User: The target is a lysozyme from Betaproteobacteria.

Target sequence: MALTNKQRAGWCAIAVTIVGGFEGLRQAAYLDPVGIPTICFGETKGVRMGQRATLAQCDAMLASSLQLANHAVDDCIRAPLPDYRRAALVSFAYNVGQTSLCGSTLARKLNAGDTLGGCDELLRWTYAKGIKLPGLVKRRQAERNLCLVGAT

Starting minibinder: DEESKKKLYKFLGKKNKVIAKGAKMLFENEGLKKKKLKFYAEIIKMLLKMIFGSEYDDKLDELFDEVLN

In silico complex, binder last:
């Protein structure tokens, strides 16, 4: 893993688990459920069918994409984030991108101090290209539960 | 102890190698106090139960318990 030891204790261990678990690992390009060429841990940018990647390339892509997703969280979310909630939002941003995160009702609710309402917004994000995907339903439930672990 | 950690990492790695790396990132962090380590471990165990399904709940409880206690 390209992530440093300084990043390991907090949200990084949790984020690697949830993103790695739901994205899985495919070293050869494949088509996702809506026909998008995909490789490694759910990477789609610039991916062509027939492409292959080594484990080291996939690990580097994951580390880079997690850092990008964390920057998106920092840009979009101004509320204090415990490590578990940061990891949930990083997993979400990894999947949907910064534009979607920043423009979301989730971001507005969290920034207004509505933690429960903000985390519950995750459950709405279950479509890709107009199709409701069971895998996204399961993932959003995991991300929402992680988001609210410390907010009983 | 090291044997309990090796058993956990081996089980996780057979299912998903990056999940095993995530567990190593947690349990190999010498700077975490035991209470925080247990808290994060319970979170990760919760996520793994959701990822793998209920079939492995007892095995995950056993493996994490051995590492934490």
């Amino acid at each position: 893993m390209a992530l440093t030891n300084k990043q390991r204790a907090g949200w990084c261990a949790i984020a690697v688990t949830i993103v790695g678990g739901f994205e899985g690992l495919r070293q050869a390009a494949y088509l996702d459920p809506v026909g998008i060429p995909t490789i490694c841990f759910g990477e789609t940018k610039g991916v062509r069918m027939g492409q292959r990647a080594t484990l080291a390339q996939c690990d580097a892509m994951l580390a880079s994409s997690l850092q990008l997703a964390n920057h998106a969280v920092d840009d979009c979310i101004r509320a204090p984030l415990p490590d578990y909630r940061r990891a949930a939002l990083v997993s979400f941003a990894y999947n949907v991108g910064q534009t979607s995160l920043c423009g979301s009702t989730l971001a507005r609710k969290l920034n207004a101090g509505d933690t429960l309402g903000g985390c519950d917004e995750l459950l709405r994000w279950t479509y890709a290209k107009g199709i409701k995907l069971p895998g996204l339903v399961k993932r959003r439930q995991a991300e929402r539960n992680l988001c609210l672990v410390g907010a009983t | 102890d090291e044997e309990s950690k090796k058993k956990l990492y081996k089980f996780l790695g057979k299912k998903n190698k990056v999940i095993a790396k995530g567990a190593k990132m947690l349990f190999e962090n010498e700077g975490l106090k035991k209470k925080k380590l247990k808290f994060y471990a319970e979170i990760i165990k919760m996520l793994l139960k959701m990822i793998f399904g209920s079939e492995y709940d007892d095995k995950l409880d056993e493996l994490f318990d051995e590492v934490l206690n």

Advisor: Every structure and effect on binding discussed here is a computational prediction, not a measurement.

User: What happens with p.Tyr40His and p.Ile43Phe in the binder's third helix?

Advisor: Computed binding goes down sharply. In the parent sequence, Tyr40 hydrogen-bonds to target Asp83, Ile43 rests against target Tyr84 and Val149, and both touch target Ile14. The mutant cannot be placed reliably, so its contacts are unknown. Histidine may fall short of Asp83, or phenylalanine may crowd its neighbours.

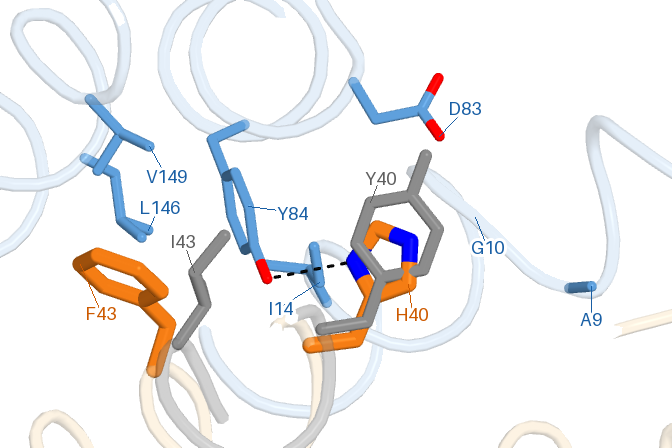
Mutations p.Tyr40His and p.Ile43Phe near target Ile14, Asp83 and Tyr84, with old side chains gray, new ones orange and target residues blue. In every panel, a dashed line is a polar contact in that particular model; the discussion ignores those that don't recur across predictions.

User: And p.Met50Lys with p.Ile51Leu, further along that helix?

Advisor: This mutant is predicted to bind far worse. Met50 lies against target Gln141 and Ala142, whereas Lys50 only grazes Asn145. Leu51 still meets target Gly21 and Phe22, but both positions lose their backbone hydrogen bonds to target Lys138. Either the added charge or the altered branching could unsettle the helix.

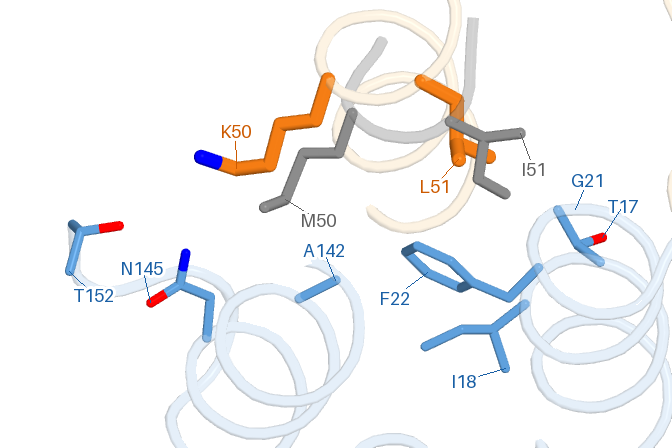
Mutations p.Met50Lys and p.Ile51Leu beside target Gly21, Phe22, Ala142 and Asn145.

User: How about p.Lys24Gly and p.Leu47Val?

Advisor: The pair ranks lower. Position 24, in the second helix, has no stable target contact either way, and Val47 keeps leucine's partners, target Ile18 and Leu146. The contacts do not explain the drop, though glycine and valine both favor helices less than the residues they replace.

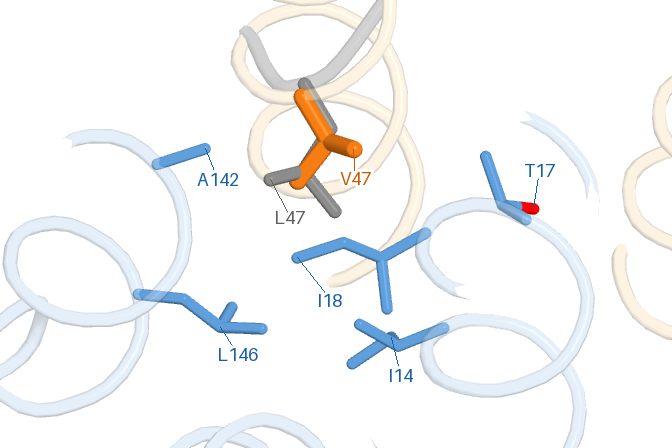
Mutation p.Leu47Val with target Ile18 and Leu146.

User: What do p.Met25Val and p.Ile51Trp do?

Advisor: Predicted affinity is much lower. From the second helix, Met25 stretches across target Arg8, Cys12, Ala13 and Val16, while the shorter valine reaches only Ala13. Trp51 adds contact with target Thr17 and Ile18, but the backbone hydrogen bonds to target Lys138 disappear. Lost reach and excess bulk are both plausible causes.

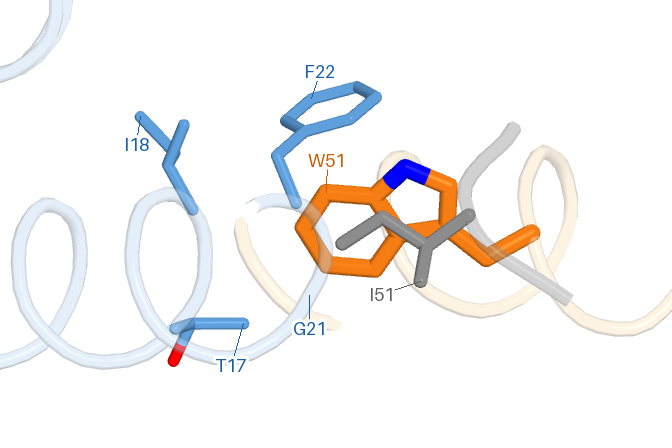
Mutation p.Ile51Trp among target Thr17, Ile18, Gly21 and Phe22.

User: What about p.Leu26Val with p.Met50Gln?

Advisor: Computed binding goes up, and this mutant becomes the parent sequence. Gln50 stays against target Ala142 and trades the backbone hydrogen bond to target Lys138 for a hydrogen bond to Asn145. A neutral amide seems well suited to that polar neighbour. Binder Val26 only brushes target Ala9 and Ala13, but its share in the gain cannot be separated.

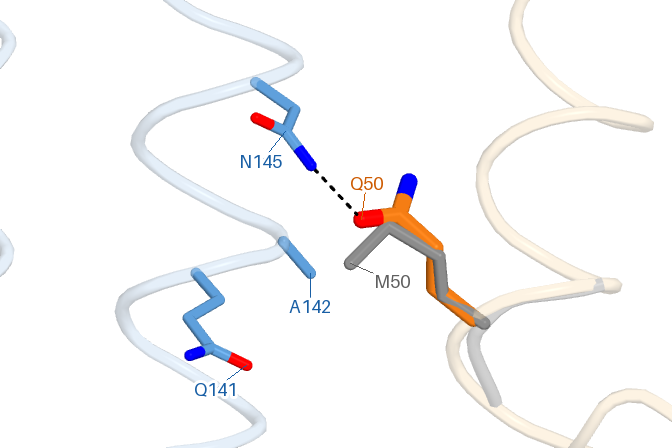
Mutation p.Met50Gln beside target Gln141, Ala142 and Asn145.

User: How do p.Met25Val and p.Asp65Glu fare?

Advisor: They are predicted to be severely damaging. Val25 keeps target Ala13 but gives up Cys12 and Val16. Position 65, in the binder's fourth helix, remains acidic and has no lasting target contact, so losing methionine's long, flexible side chain is the likelier cause.

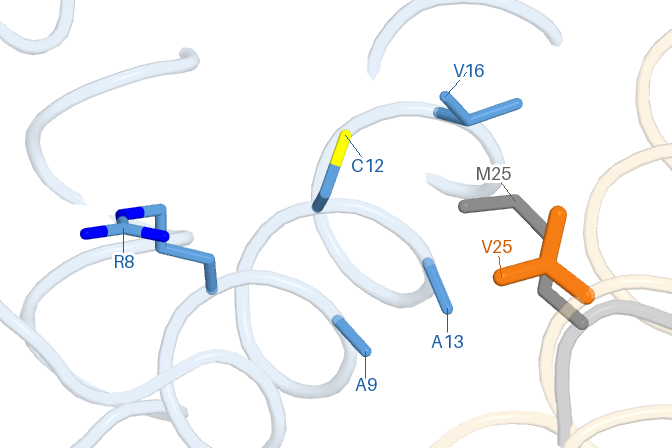
Mutation p.Met25Val facing target Cys12, Ala13 and Val16.

User: And p.Asn16His with p.Ile51Val?

Advisor: The mutant is predicted to bind worse. Asn16, in a binder loop, hydrogen-bonds to the backbone of target Gly20, while histidine merely skims that area. Val51 retains target Gly21 and Phe22 but loses Thr17 and the backbone bond to Lys138. Either loss could matter.

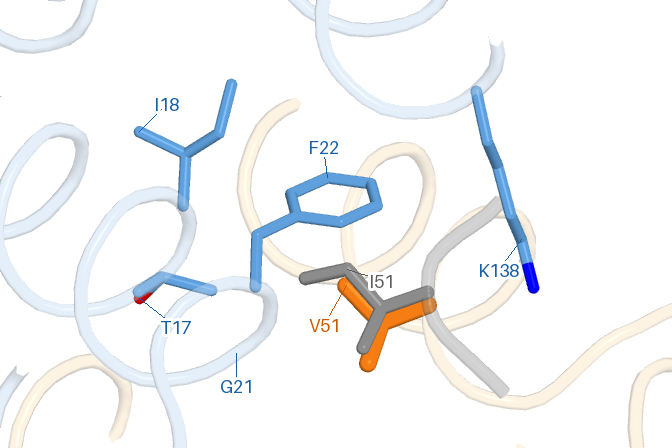
Mutation p.Ile51Val near target Thr17, Gly21, Phe22 and Lys138.

User: What comes of p.Met25Ile and p.Phe39Lys?

Advisor: They rank far lower than the parent sequence. Ile25 touches target Arg8 and Ala13 but misses Cys12 and Val16, suggesting that a branched side chain cannot follow methionine's path. In the third helix, Lys39 also gives up phenylalanine's aromatic contact with target Tyr84.

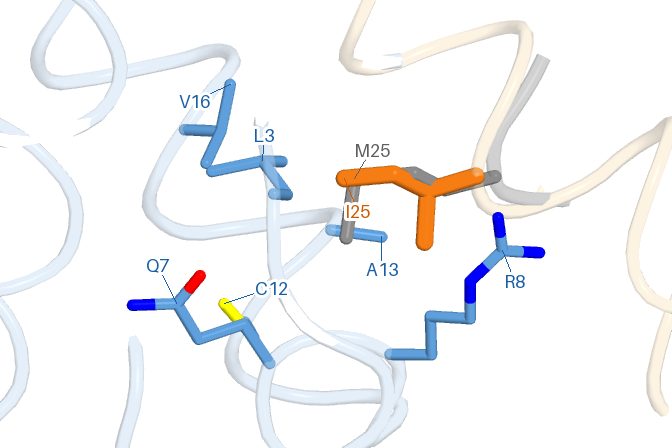
Mutation p.Met25Ile with target Arg8, Cys12, Ala13 and Val16.

User: How about p.Leu48Arg and p.Gln50His?

Advisor: Computed binding drops steeply, and no dependable bound arrangement emerges. In the parent sequence, Leu48 leans on target Thr17 and Gln50 hydrogen-bonds to target Asn145. Arginine may bring charge into a tight space, and histidine's ring may not reproduce the amide's geometry.

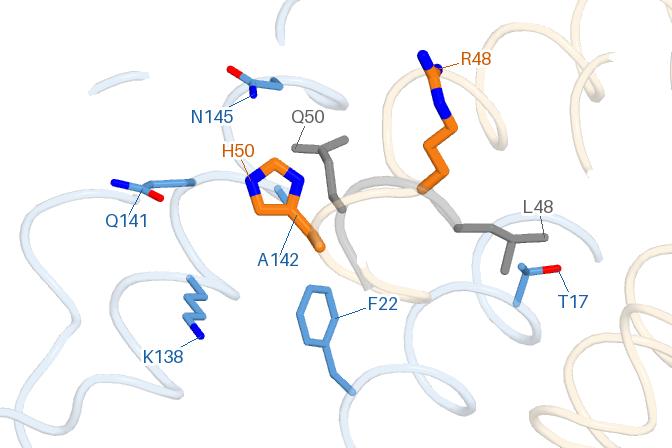
Mutations p.Leu48Arg and p.Gln50His near target Thr17, Ala142 and Asn145.

User: What do p.Ile19Thr and p.Ile51Tyr do?

Advisor: Predicted affinity is far lower. Both binder isoleucines cover target Gly21, and Ile51 also meets target Thr17 and Phe22. The mutant's placement is uncertain, but threonine offers less nonpolar surface, and tyrosine may be too large where the helices approach closely.

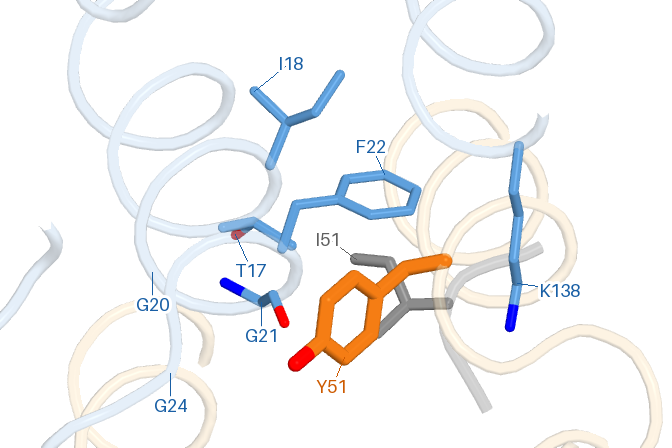
Mutation p.Ile51Tyr, overlaid on the parent sequence's pose, with target Thr17, Gly21 and Phe22.

User: And p.Ile44Lys with p.Leu48Pro?

Advisor: This combination is predicted to be highly damaging. Binder Ile44 lightly touches target Ala13 and Thr17, and binder Leu48 sits against Thr17 too. There is no trustworthy pose for the mutant. Proline probably disrupts the third helix, while lysine adds charge to its nonpolar face.

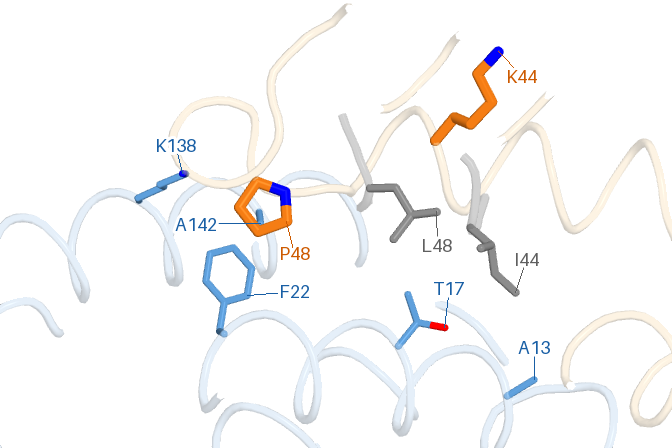
Mutations p.Ile44Lys and p.Leu48Pro, overlaid on the parent sequence's pose, near target Ala13 and Thr17.

User: What about p.Asn29Phe and p.Leu32Phe, in the loop between the second and third helices?

Advisor: The mutant is predicted to bind better and becomes the parent sequence. Asn29 touches only target Ala9, whereas Phe29 also covers Asn5 and Lys6. Phe32 keeps leucine's contact with target Ala9. Elsewhere, binder Ile44 gains target Ile14, though binder Lys36 now lies near the similarly charged target Lys6. Broader coverage of the target helix by an aromatic ring may explain the gain, but neither mutation is tested alone.

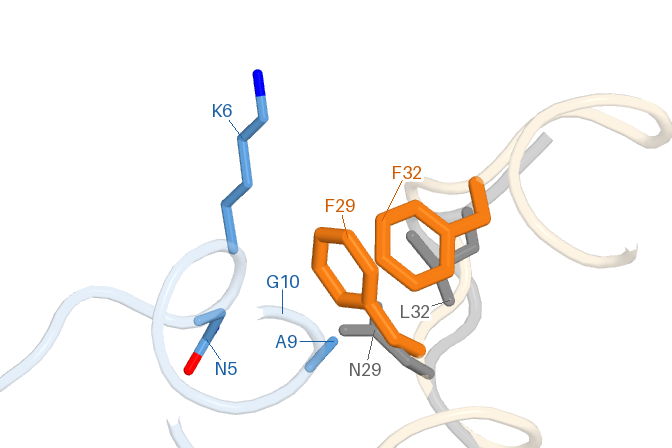
Mutations p.Asn29Phe and p.Leu32Phe beside target Asn5, Lys6 and Ala9.

User: How do p.Met25Val and p.Phe29Glu fare?

Advisor: Computed binding goes down a long way. Neither new residue holds a target contact, so the binder loses methionine's packing around target Cys12 and Val16 along with the ring's cover of Asn5, Lys6 and Ala9. Glutamate forms no stable pair with target Lys6, suggesting that this patch favors packing over an opposite charge.

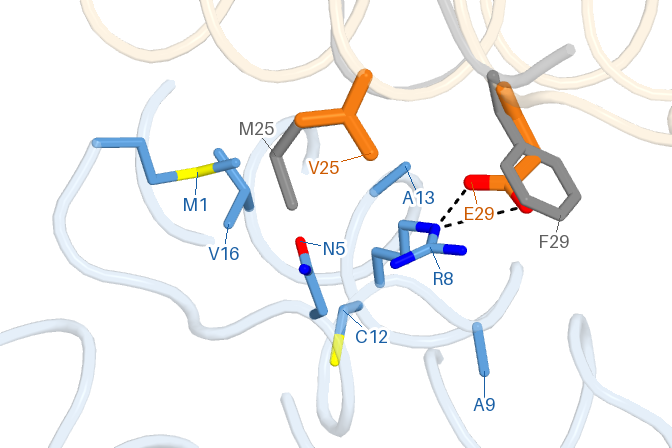
Mutations p.Met25Val and p.Phe29Glu with target Asn5, Ala9, Cys12 and Val16.

User: And p.Val18Gly with p.Phe52Ile?

Advisor: Predicted affinity is higher, so both pass into the parent sequence. Val18, in the second helix, presses on target Gly20 and Phe41, which glycine only skims. Meanwhile, binder Asn16 adds a hydrogen bond to the backbone of target Gly21, and binder Lys17 and Lys21 gain target Leu25 and Val16 respectively, although binder Ile19 loosens from Gly21. Removing the side chain may let the helix settle closer. Position 52 has no persistent target contact but could contribute indirectly.

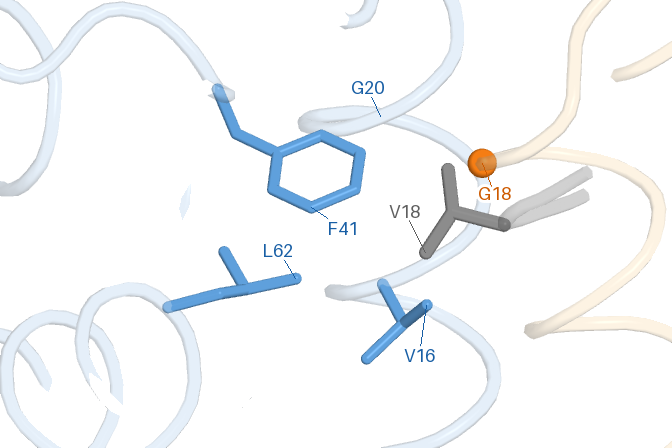
Mutation p.Val18Gly near target Val16, Gly20 and Phe41.

User: What comes of p.Lys17Tyr and p.Ile19Val?

Advisor: They are predicted to be tolerated, with about the same ranking, and are not carried forward. Tyr17 keeps target Leu25, adds Phe41 and Leu55, and hydrogen-bonds to Asp59. Val19 rests on target Thr17. However, binder Asn16 loses its bond to target Gly20, which may offset the added contacts.

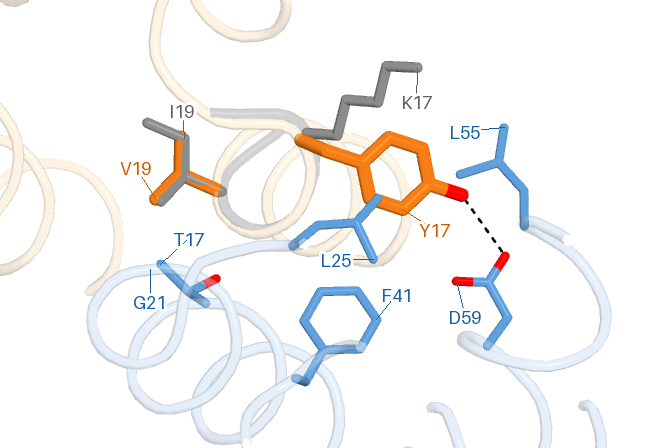
Mutations p.Lys17Tyr and p.Ile19Val among target Thr17, Leu25, Phe41, Leu55 and Asp59.

User: How about p.Lys10Asp and p.Tyr40Phe?

Advisor: This mutant ranks much lower. Phe40 preserves tyrosine's packing against target Gly10, Ile14 and Asp83 but lacks the hydroxyl that bonds to Asp83. That points to the hydrogen bond, although Asp10, with no stable target contact, reverses a charge in the binder's first helix and could also matter.

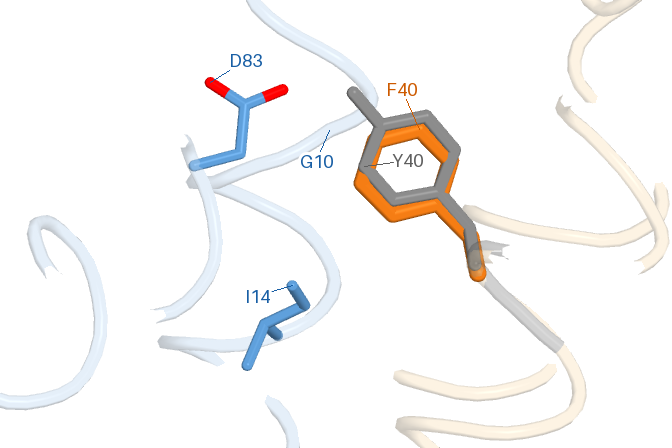
Mutation p.Tyr40Phe beside target Gly10, Ile14 and Asp83.

User: What do p.Tyr40Glu and p.Leu47Tyr do?

Advisor: The mutant is predicted to bind far worse, with no reliable placement. Glutamate would put a negative charge near target Asp83, where tyrosine offers a hydrogen bond. Leu47 fits among target Thr17, Ile18 and Leu146, a largely nonpolar site that tyrosine may overfill.

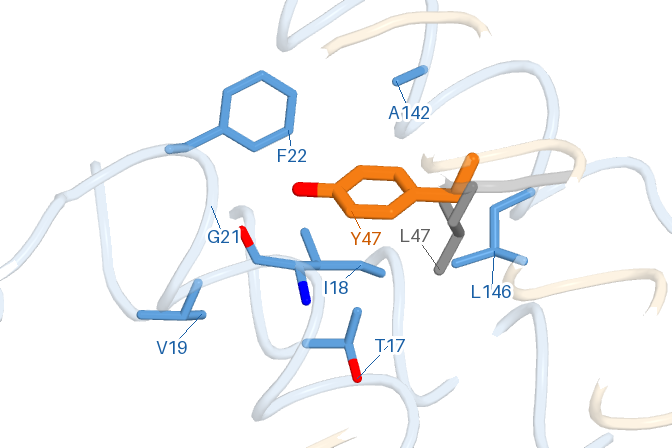
Mutation p.Leu47Tyr with target Thr17, Ile18 and Leu146.

User: And p.Gly22Gln with p.Leu48Ala?

Advisor: Computed binding falls heavily. Gly22, in the binder's second helix, lies just within reach of target Ala13, Val16 and Thr17, perhaps leaving no room for glutamine. Binder Leu48 now only grazes target Thr17, but alanine could weaken the binder's own core. The mutant's pose is too uncertain to tell these apart.

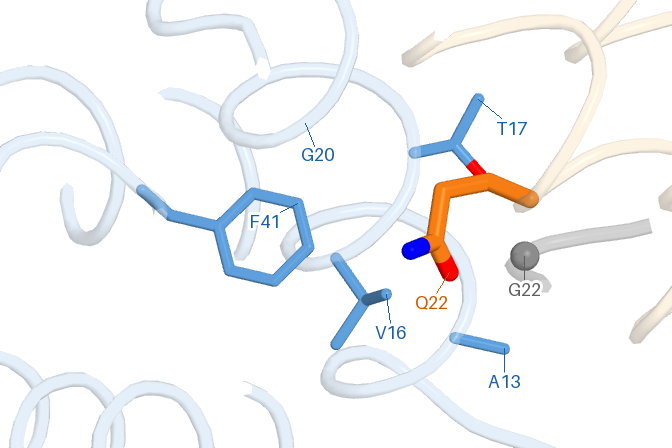
Mutation p.Gly22Gln facing target Ala13, Val16 and Thr17.

User: What about p.Asp57Ser and p.Asp65Glu?

Advisor: Predicted affinity is essentially unchanged, and the parent sequence stays. Both positions sit in the fourth helix without stable target contacts before or after. This tolerance also supports the inference that valine drives the earlier loss with p.Met25Val and p.Asp65Glu.

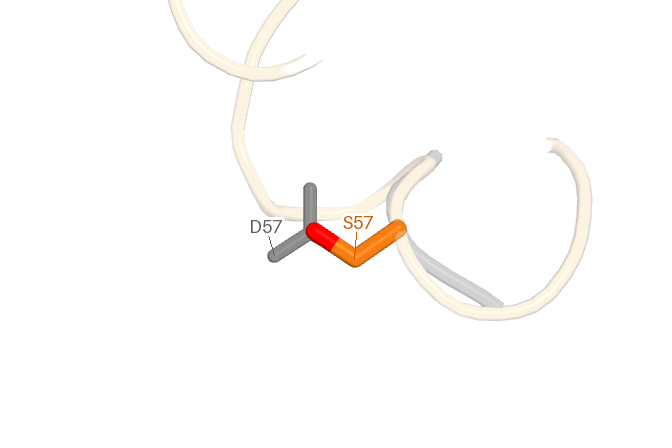
Mutation p.Asp57Ser, with no target residue close enough to draw.

User: Which design ranks highest overall?

Advisor: The one carrying p.Val18Gly, p.Leu26Val, p.Asn29Phe, p.Leu32Phe, p.Met50Gln and p.Phe52Ile. It is predicted to bind far better than the starting minibinder, with a confidently modelled interface.

Final sequence: DEESKKKLYKFLGKKNKGIAKGAKMVFEFEGFKKKKLKFYAEIIKMLLKQIIGSEYDDKLDELFDEVLN

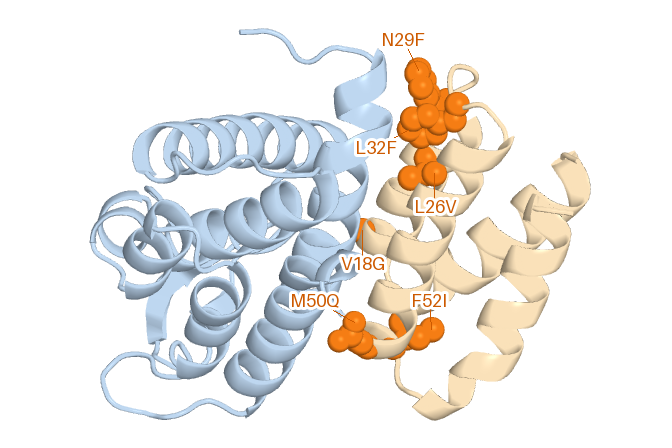
The final complex, with the target pale blue, the binder pale orange and side chains that differ from the start as orange spheres.

User: What does this target want from a binder?

Advisor: The predictions favor nonpolar cover along the target's helical stretch from Asn5 to Phe22. On the binder, that means a long, unbranched Met25, aromatic loop residues at 29 and 32, and aliphatic Ile43, Ile44, Leu47 and Ile51, with Phe39 against target Tyr84. Around this face, they favor polar partners: binder Tyr40 for target Asp83, Gln50 for Asn145, Asn16 for the backbone of Gly20 and Gly21, Lys21 for Asp59, and the backbone of Ile51 for Lys138. Glycine appears to suit binder positions 18 and 22, where the chains come close.

Because the mutations come in pairs, these individual preferences are inferences. The predictions argue against branched residues at binder position 25, losing the hydroxyl at 40, large rings at 43, 47 or 51, and charge or proline on the third helix's nonpolar face.